Designing a minibinder for a Tse2 toxin domain protein

The surface this binder covers mixes charged and oily ground: arginines on strands and loops, an exposed loop bearing leucine, proline and phenylalanine, and a hydrophobic patch beside a helix. It belongs to a Tse2 ADP-ribosyltransferase toxin domain-containing protein from Brachionus.

Target sequence: MNYQKLLGRYTKAFPITLFRFQSRSEVKLREFIRQQQKNLPSFDFRLMSDGLIHPMTTDQFIQPNGMSLRPAGNTLETLLKSFRGKYIYMVKEGTAIPDNLVLLHEHTDHYSLQTSIQCSEKDLNENLTRFLKENASLLSKEQCYSLIQETKNK

Starting binder, 65 residues: DELAEFFAAFNDADLEGDVAVIVFRRALKRGNKRIARKYLALAKRLFPSGEDEEFLKKLQKELDQ

Predicted structure:
Amino acid sequence: MNYQKLLGRYTKAFPITLFRFQSRSEVKLREFIRQQQKNLPSFDFRLMSDGLIHPMTTDQFIQPNGMSLRPAGNTLETLLKSFRGKYIYMVKEGTAIPDNLVLLHEHTDHYSLQTSIQCSEKDLNENLTRFLKENASLLSKEQCYSLIQETKNK
Amino acid sequence: DELAEFFAAFNDADLEGDVAVIVFRRALKRGNKRIARKYLALAKRLFPSGEDEEFLKKLQKELDQ
Repeated sequence: MNYQKLLGRYTKAFPITLFRFQSRSEVKLREFIRQQQKNLPSFDFRLMSDGLIHPMTTDQFIQPNGMSLRPAGNTLETLLKSFRGKYIYMVKEGTAIPDNLVLLHEHTDHYSLQTSIQCSEKDLNENLTRFLKENASLLSKEQCYSLIQETKNK
Repeated sequence: DELAEFFAAFNDADLEGDVAVIVFRRALKRGNKRIARKYLALAKRLFPSGEDEEFLKKLQKELDQ
């Protein structure tokens, strides 16, 4: 069963403001086989037999398959308290989504920015990095806390 | 276990170490040292030893109390 029911699929614009925490300025997603070889429990994408990442429109599509983002809320606040990295990206509601990417609302408060076309790992990392550099604001931990608290007060 | 479900819901490989620490601290708060040891071991595998060594030693002290 390669087909999943989603809470939302967005090709045009971000439906809400979303956040991404990273240890580096560039996106470096983690491939399944490499993570399995390290005996680590999670990964970001799989490579298919053709050596490519396949978008949700193919029969080979399997989640996870992209870069995770979350809205302001209790989950994000919990992560922020333990976050040890330098890069906190905010992508505002209404931000345009490039034609080669698609934003999926997979479950609960979890969103994933994914490829909309078959591409290599290198291409996906470069495309996601470019997206963040061109479209996201870089926040301090203090700024992010303030935004989360504003959401809780509404 | 709720802690295992929490970790799975954060399926975000860039933050894997941070999530392990979150689960570790929640397990400690609940008094479940078995789960805390499991997730400290995972955190030790996920963080580079050099830069994070002092942080990991601090976590070990929290467990040993």

The binder's loop from Asn11 to Leu15 lies against target Arg20, Phe21, Arg30 and Asp44, while its helices reach the target stretches Lys38 to Ser42 and Thr75 to Arg84. Every structure and every effect on binding here is computed rather than measured. Each mutant is built from, and compared with, the incumbent, meaning the best design so far.

1. Problem: Does D14F/E16A reduce the binder's affinity for the target? Solution: Yes, predicted affinity decreases. Binder Asp14 forms a salt bridge with target Arg20, and binder Glu16 pairs with target Arg30 while hydrogen bonding to Gln35 and Ser42. Neither new side chain can make such bonds, and the mutant has no reliable docked structure. Lost charge pairing is a plausible cause.

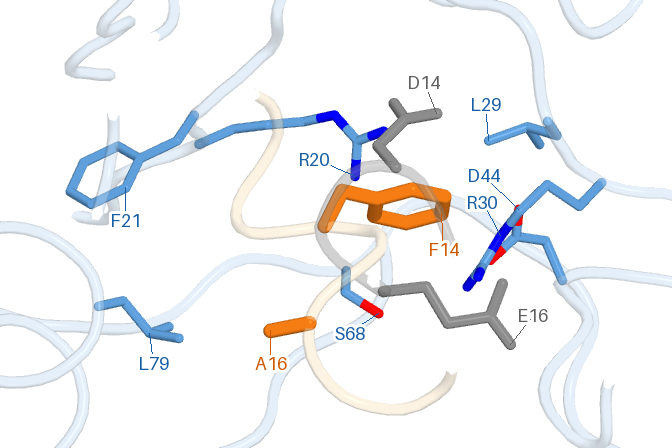
D14F/E16A near target Arg20, Arg30 and Asp44, with old side chains gray, new ones orange and target residues blue. Only one of the repeated predictions is pictured each time, with dashes for its possible hydrogen bonds; only those that persist from model to model count as bonds in the text.

2. Problem: Does A13S/F47I give this binder better affinity than the incumbent has? Solution: No, poorer affinity is predicted. Binder Ala13 nestles against target Arg30, Phe43 and Asp44, whereas binder Phe47 only grazes target Arg84. Serine may put a hydroxyl in a snug spot, and isoleucine may disturb the binder's own packing, but the mutant's placement is too uncertain to tell.

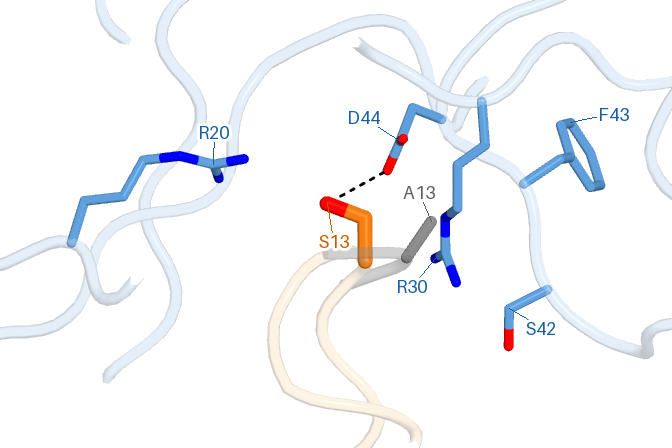
A13S among target Arg30, Ser42, Phe43 and Asp44.

3. Problem: Is A13R/E16A a better binder, a worse binder, or equivalent? Solution: A worse binder, by prediction. The small binder Ala13 becomes a long cation beside target Arg30, just as that arginine loses its partner, binder Glu16. No dependable complex emerges, so crowding and repulsion remain inferences.

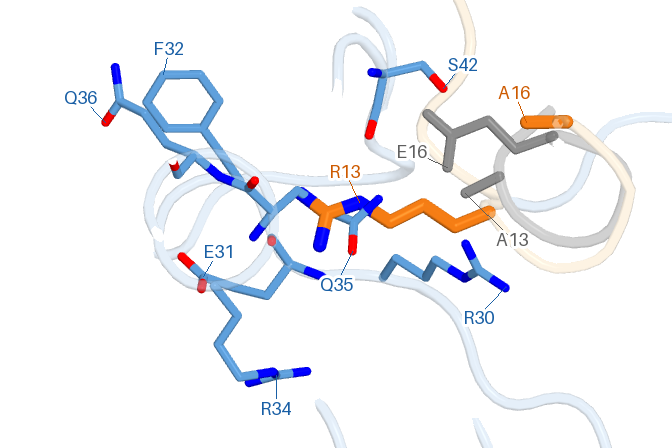
A13R/E16A laid onto the earlier design's pose, near target Arg30, Gln35 and Ser42.

4. Problem: What happens to affinity when E16R/F47L is introduced? Solution: Modelled affinity falls. The charge at binder position 16 is reversed where glutamate pairs with target Arg30, and binder position 47 loses its ring near target Arg84. Charge reversal looks the likelier culprit, although the substitutions come together and their new contacts are unresolved.

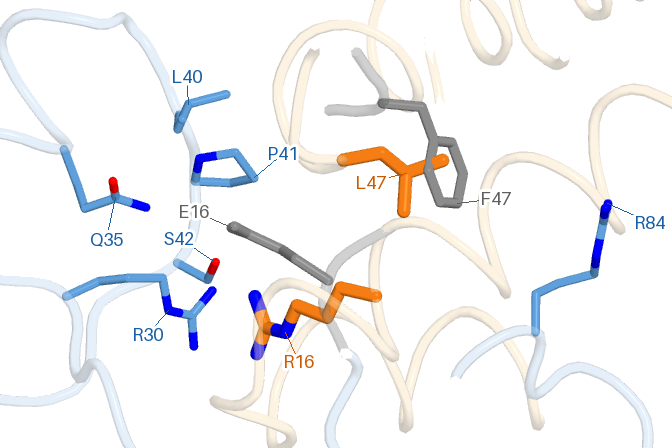
E16R/F47L with target Arg30, Gln35, Ser42 and Arg84.

5. Problem: Does N11Y/F55D reduce affinity for the target? Solution: Yes, computed affinity decreases, and the mutant finds no convincing position. Binder Asn11 lightly brushes target Ser42, Phe43, Pro64 and Ser68, where tyrosine may be too bulky. Binder Phe55 rests against target Arg84; aspartate offers that arginine an opposite charge but removes a broad packing surface.

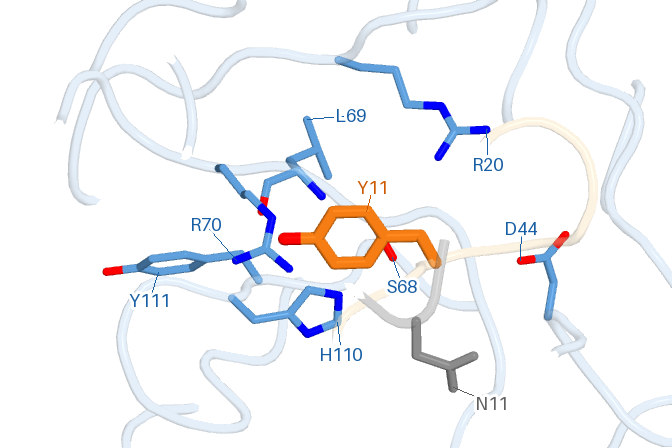
N11Y laid onto the earlier design's pose, near target Arg20, Ser68 and Arg70.

6. Problem: Does F55T give better affinity than the incumbent has? Solution: No, expected affinity is poorer. This time the effect belongs to binder position 55 alone. An aromatic ring can lie along target Arg84 as a short threonine cannot. With no trustworthy structure for the mutant, though, we cannot separate lost contact from a less stable binder helix.

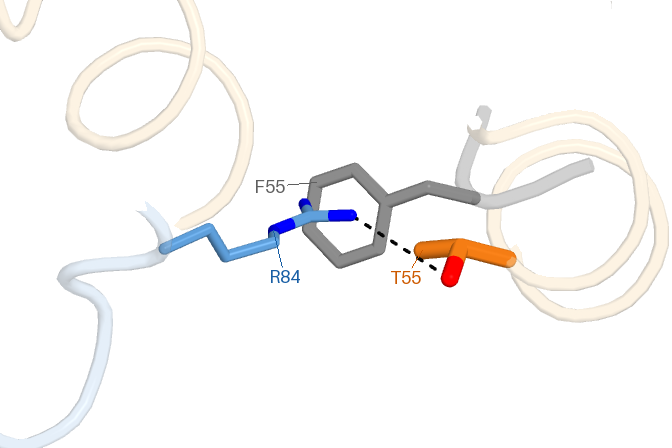
F55T beside target Arg84.

7. Problem: How does F10D/R26N rate: better binder, worse binder, or equivalent? Solution: A worse binder is predicted. Binder Phe10 covers target Arg70, Thr75 and Leu79, while binder Arg26 scarcely reaches target Thr78. The mutant's docking is uncertain, but a carboxylate beside the target's leucine would probably pay a price for shedding water.

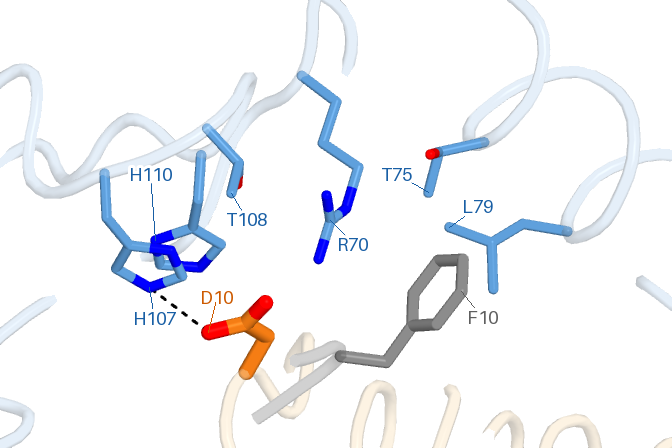
F10D near target Arg70, Thr75 and Leu79.

8. Problem: What happens to affinity with D18I/R45H? Solution: Predicted affinity falls. Binder Asp18 sits against target Ser82 and Phe83, and binder Arg45 hydrogen bonds to the backbone of target Lys38 and Asn39. Histidine may be too short to reach, and branched isoleucine may fit poorly; there is no firm structure to check either idea.

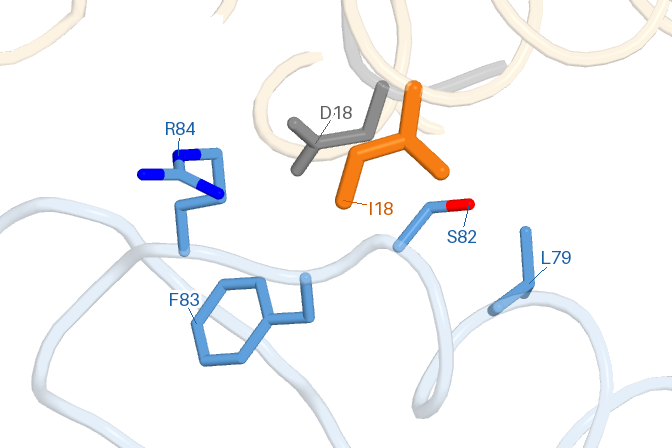
D18I beside target Ser82, Phe83 and Arg84.

9. Problem: Does L15V/L46A reduce the binder's affinity? Solution: No, predicted affinity increases greatly, and this mutant becomes the incumbent. Binder Val15 keeps leucine's contacts with target Phe21, Leu79 and Phe83, while binder Ala46 largely withdraws from target Leu40. Binder Ala13 now also meets target Ser42, and binder Asp14 hydrogen bonds to target Ser23, although the salt bridges from binder Asp14 and Glu16 to target Arg20 and Arg30 disappear. Smaller side chains may let the binder settle more comfortably, but neither substitution can take the credit alone.

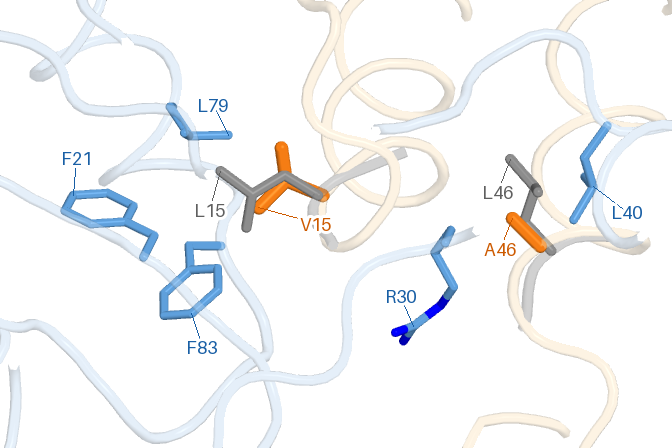
L15V/L46A with target Phe21, Leu40, Leu79 and Phe83.

10. Problem: Does A46K give better affinity than the new incumbent has? Solution: No, modelled affinity is far poorer. Binder Ala46 just skims target Leu40. Lysine brings length and charge next to that hydrophobic side chain, and either could explain why the mutant lacks a well-defined binding position.

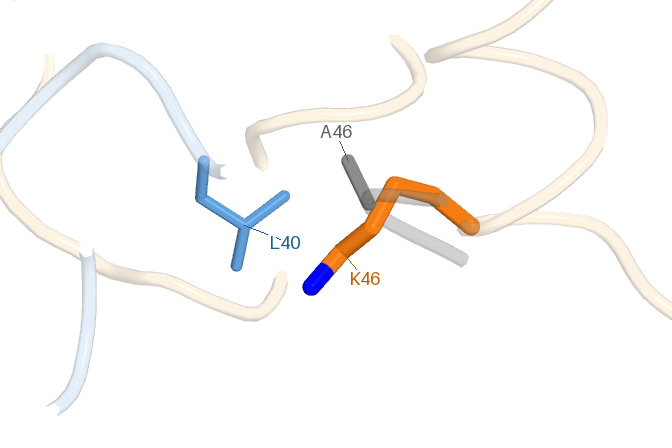
A46K beside target Leu40.

11. Problem: Is F7L/A46V a better binder, a worse binder, or equivalent? Solution: A much worse binder, as computed. Binder Phe7 lies against target Pro41, a familiar pairing of aromatic ring and proline that leucine cannot reproduce. Valine also restores some bulk near target Leu40. Either might be responsible, and the new complex is too uncertain to decide.

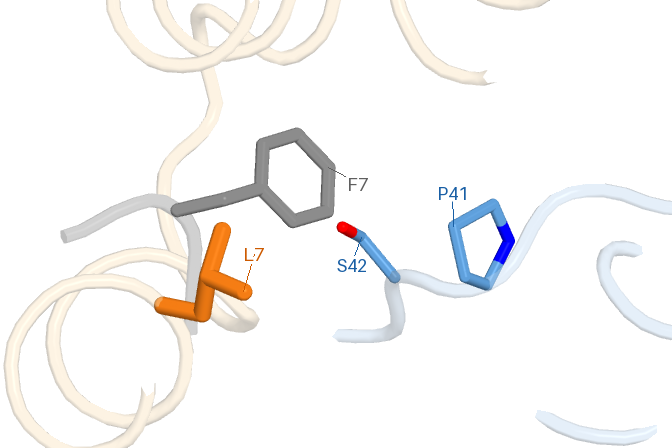
F7L beside target Pro41 and Ser42.

12. Problem: What happens to affinity when F7L/E16R is introduced? Solution: Expected affinity falls sharply. In this incumbent, binder Glu16 lies along target Leu40, Pro41 and Ser42, hydrogen bonding to the serine's backbone and side chain. Binder Phe7 touches the same target loop, so both substitutions may loosen one grip. No credible arrangement is found for the mutant.

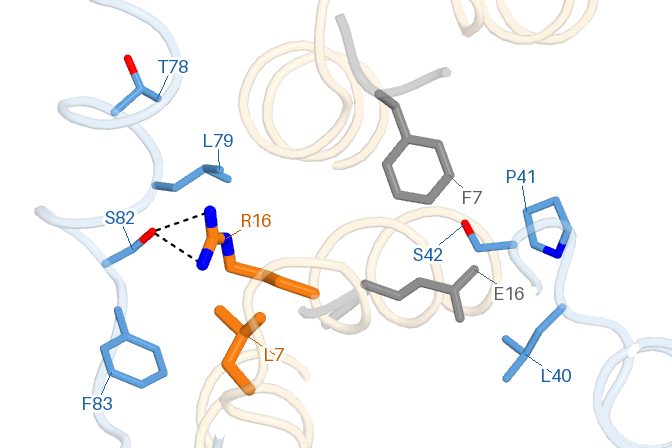
F7L/E16R with target Leu40, Pro41, Ser42 and Phe83.

13. Problem: Does A13P reduce affinity for the target? Solution: No, computed affinity increases greatly, and A13P joins L15V/L46A in the incumbent. Binder Pro13 keeps alanine's contacts with target Arg30, Ser42 and Phe43, and presses against Asp44 in place of a backbone hydrogen bond. Nearby, binder Asn11 gains a hydrogen bond to the backbone of target Phe43, and binder Asp12 leaves target Ser68 and forms a salt bridge with Arg70. The backbone bond to that arginine shifts from binder Ala9 to Phe10. Proline restricts backbone rotation, so it plausibly holds the loop in a shape that suits this surface.

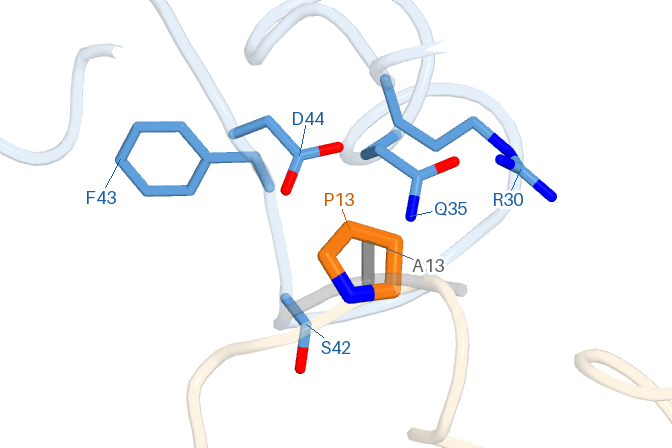
A13P among target Arg30, Ser42, Phe43 and Asp44.

14. Problem: Does D18I/R45Q give better affinity than the incumbent has? Solution: No, far poorer affinity is predicted, with no settled docking. Binder Asp18 now hydrogen bonds to the backbone of target Arg84, which an isoleucine side chain cannot do. Binder Arg45 bonds to the backbone of target Asn39, perhaps beyond glutamine's reach. Both losses may contribute.

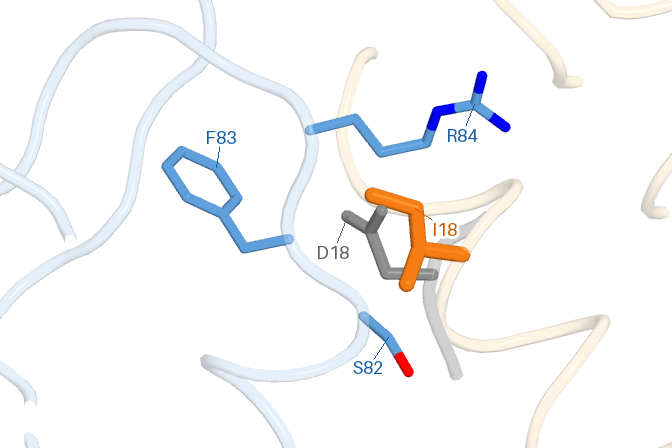
D18I near target Ser82, Phe83 and Arg84.

15. Problem: How does D14E/D52N rate: better binder, worse binder, or equivalent? Solution: A worse binder, as modelled. The incumbent's Asp14 pairs with both target Arg20 and Arg30; the longer Glu14 keeps Arg30 but loses Arg20. Binder Asn52 holds target Arg84 by a hydrogen bond instead of a salt bridge. Binder Asn11, Asp12 and Phe47 also lose their links to target Phe43, Arg70 and Arg84, respectively. Weaker charge pairing is a reasonable reading.

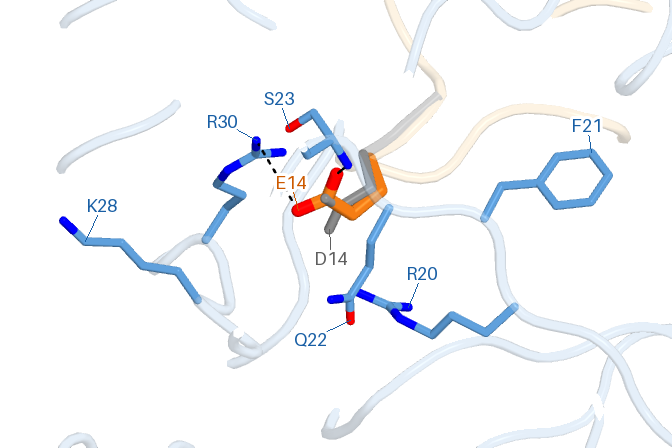
D14E near target Arg20, Gln22, Ser23 and Arg30.

16. Problem: What happens to affinity with D52Y? Solution: Predicted affinity falls steeply. Binder Tyr52 still touches target Arg84, but aspartate's salt bridge is gone. Binder Phe47 slips off that arginine, and binder Asn11 loses its bond to target Phe43. A new contact between binder Phe6 and target Thr78 does not compensate. This single substitution suggests that negative charge matters at binder position 52.

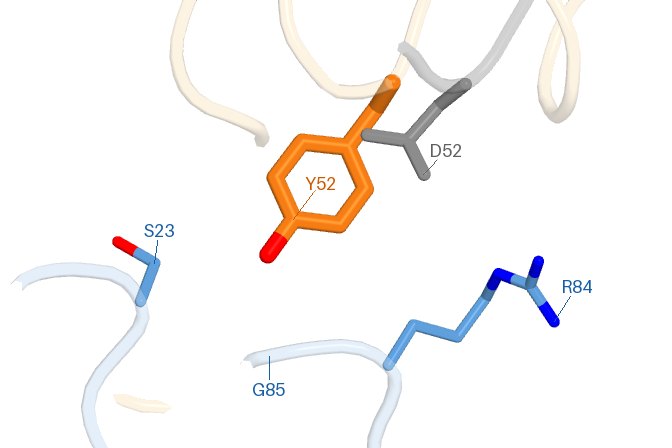
D52Y with target Ser23, Arg84 and Gly85.

17. Problem: Does F7L/R45L reduce the binder's affinity? Solution: Yes, computed affinity decreases greatly. The binder gives up its aromatic ring on target Pro41 and the side chain that hydrogen bonds to target Asn39. Leucine supplies neither feature, so the hold on this target loop probably suffers, though the mutant cannot be placed reliably.

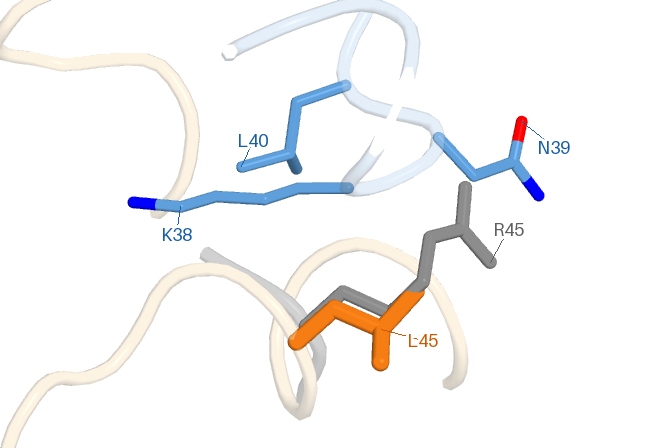
R45L laid onto the earlier design's pose, beside target Lys38, Asn39 and Leu40.

18. Problem: Does E5A/F10I give better affinity than the incumbent has? Solution: Yes, better affinity is predicted, and both substitutions are carried forward. Binder position 5 makes no lasting target contact before or after. Binder Ile10 keeps the backbone hydrogen bond to target Arg70 but loses phenylalanine's packing against Thr75 and Leu79, while binder Val15 shifts from target Leu79 toward Phe21. These contacts do not explain the gain. Alanine's preference for helices might help, but neither substitution is tested alone.

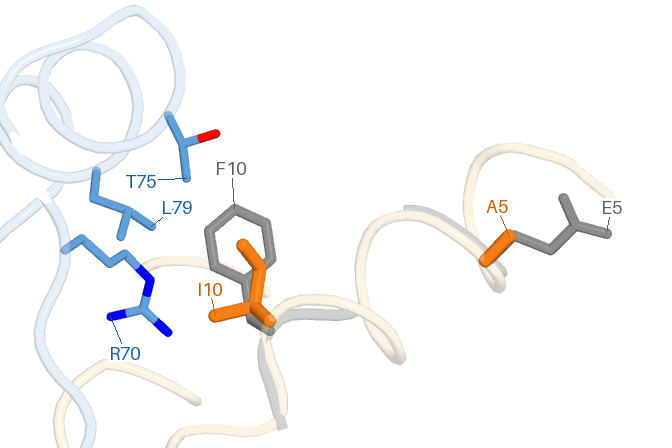
E5A/F10I with target Arg70, Thr75 and Leu79.

19. Problem: Is D18N a better binder, a worse binder, or equivalent? Solution: A worse binder, by prediction. Binder Asn18 still touches target Ser82 and Phe83 and bonds to the backbone of Arg84, but its own backbone bond to target Ser82 is lost. Binder Asp14 also loses its hydrogen bonds to target Ser23, suggesting that even a similarly shaped amide shifts the neighbouring binder loop.

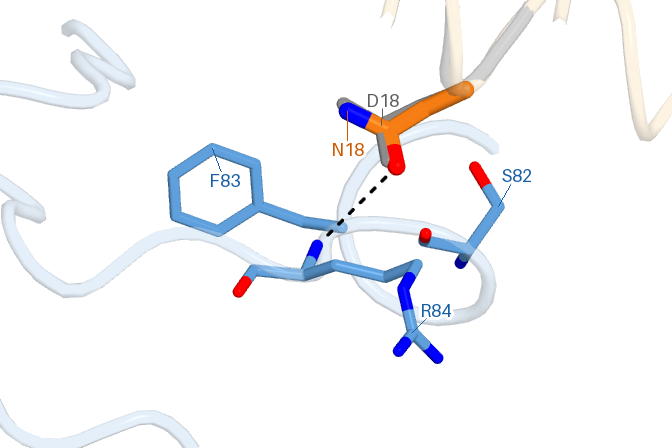
D18N beside target Ser82, Phe83 and Arg84.

The best design overall is mutant 18, which carries E5A/F10I/A13P/L15V/L46A. Its interface is modelled with confidence, and it is predicted to bind far better than the starting design.

Final sequence: DELAAFFAAINDPDVEGDVAVIVFRRALKRGNKRIARKYLALAKRAFPSGEDEEFLKKLQKELDQ

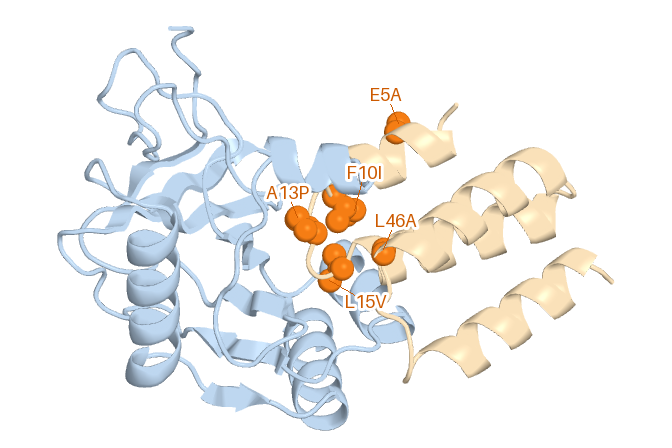
The whole final complex, with the target pale blue, the binder pale orange and side chains that differ from the start as orange spheres.

What, then, does this target want from a binder? At the centre, the predictions favor a constrained, acidic loop. Binder Pro13, the only gain traced to a single substitution, fits against target Arg30 and Ser42 to Asp44, flanked by binder Asp12 facing target Arg70 and binder Asp14 facing target Arg20 and Arg30. They also favor, as a pair, a compact valine at binder position 15 against target Phe21 and Phe83 and an alanine at binder position 46 near target Leu40. Isoleucine serves at binder position 10, at least alongside Ala5.

On one flank, the favored designs hold the target loop from Asn39 to Ser42 with the binder's aromatic Phe7 and hydrogen-bonding Glu16 and Arg45, though these are only ever changed alongside another residue. On the other, they surround target Ser82 to Arg84 with the binder's acidic Asp18 and Asp52 and aromatic Phe55, each supported by a single substitution. The predictions argue against neutralizing those acids, removing that ring or placing lysine at binder position 46, and, less directly, against arginine at binder positions 13 and 16.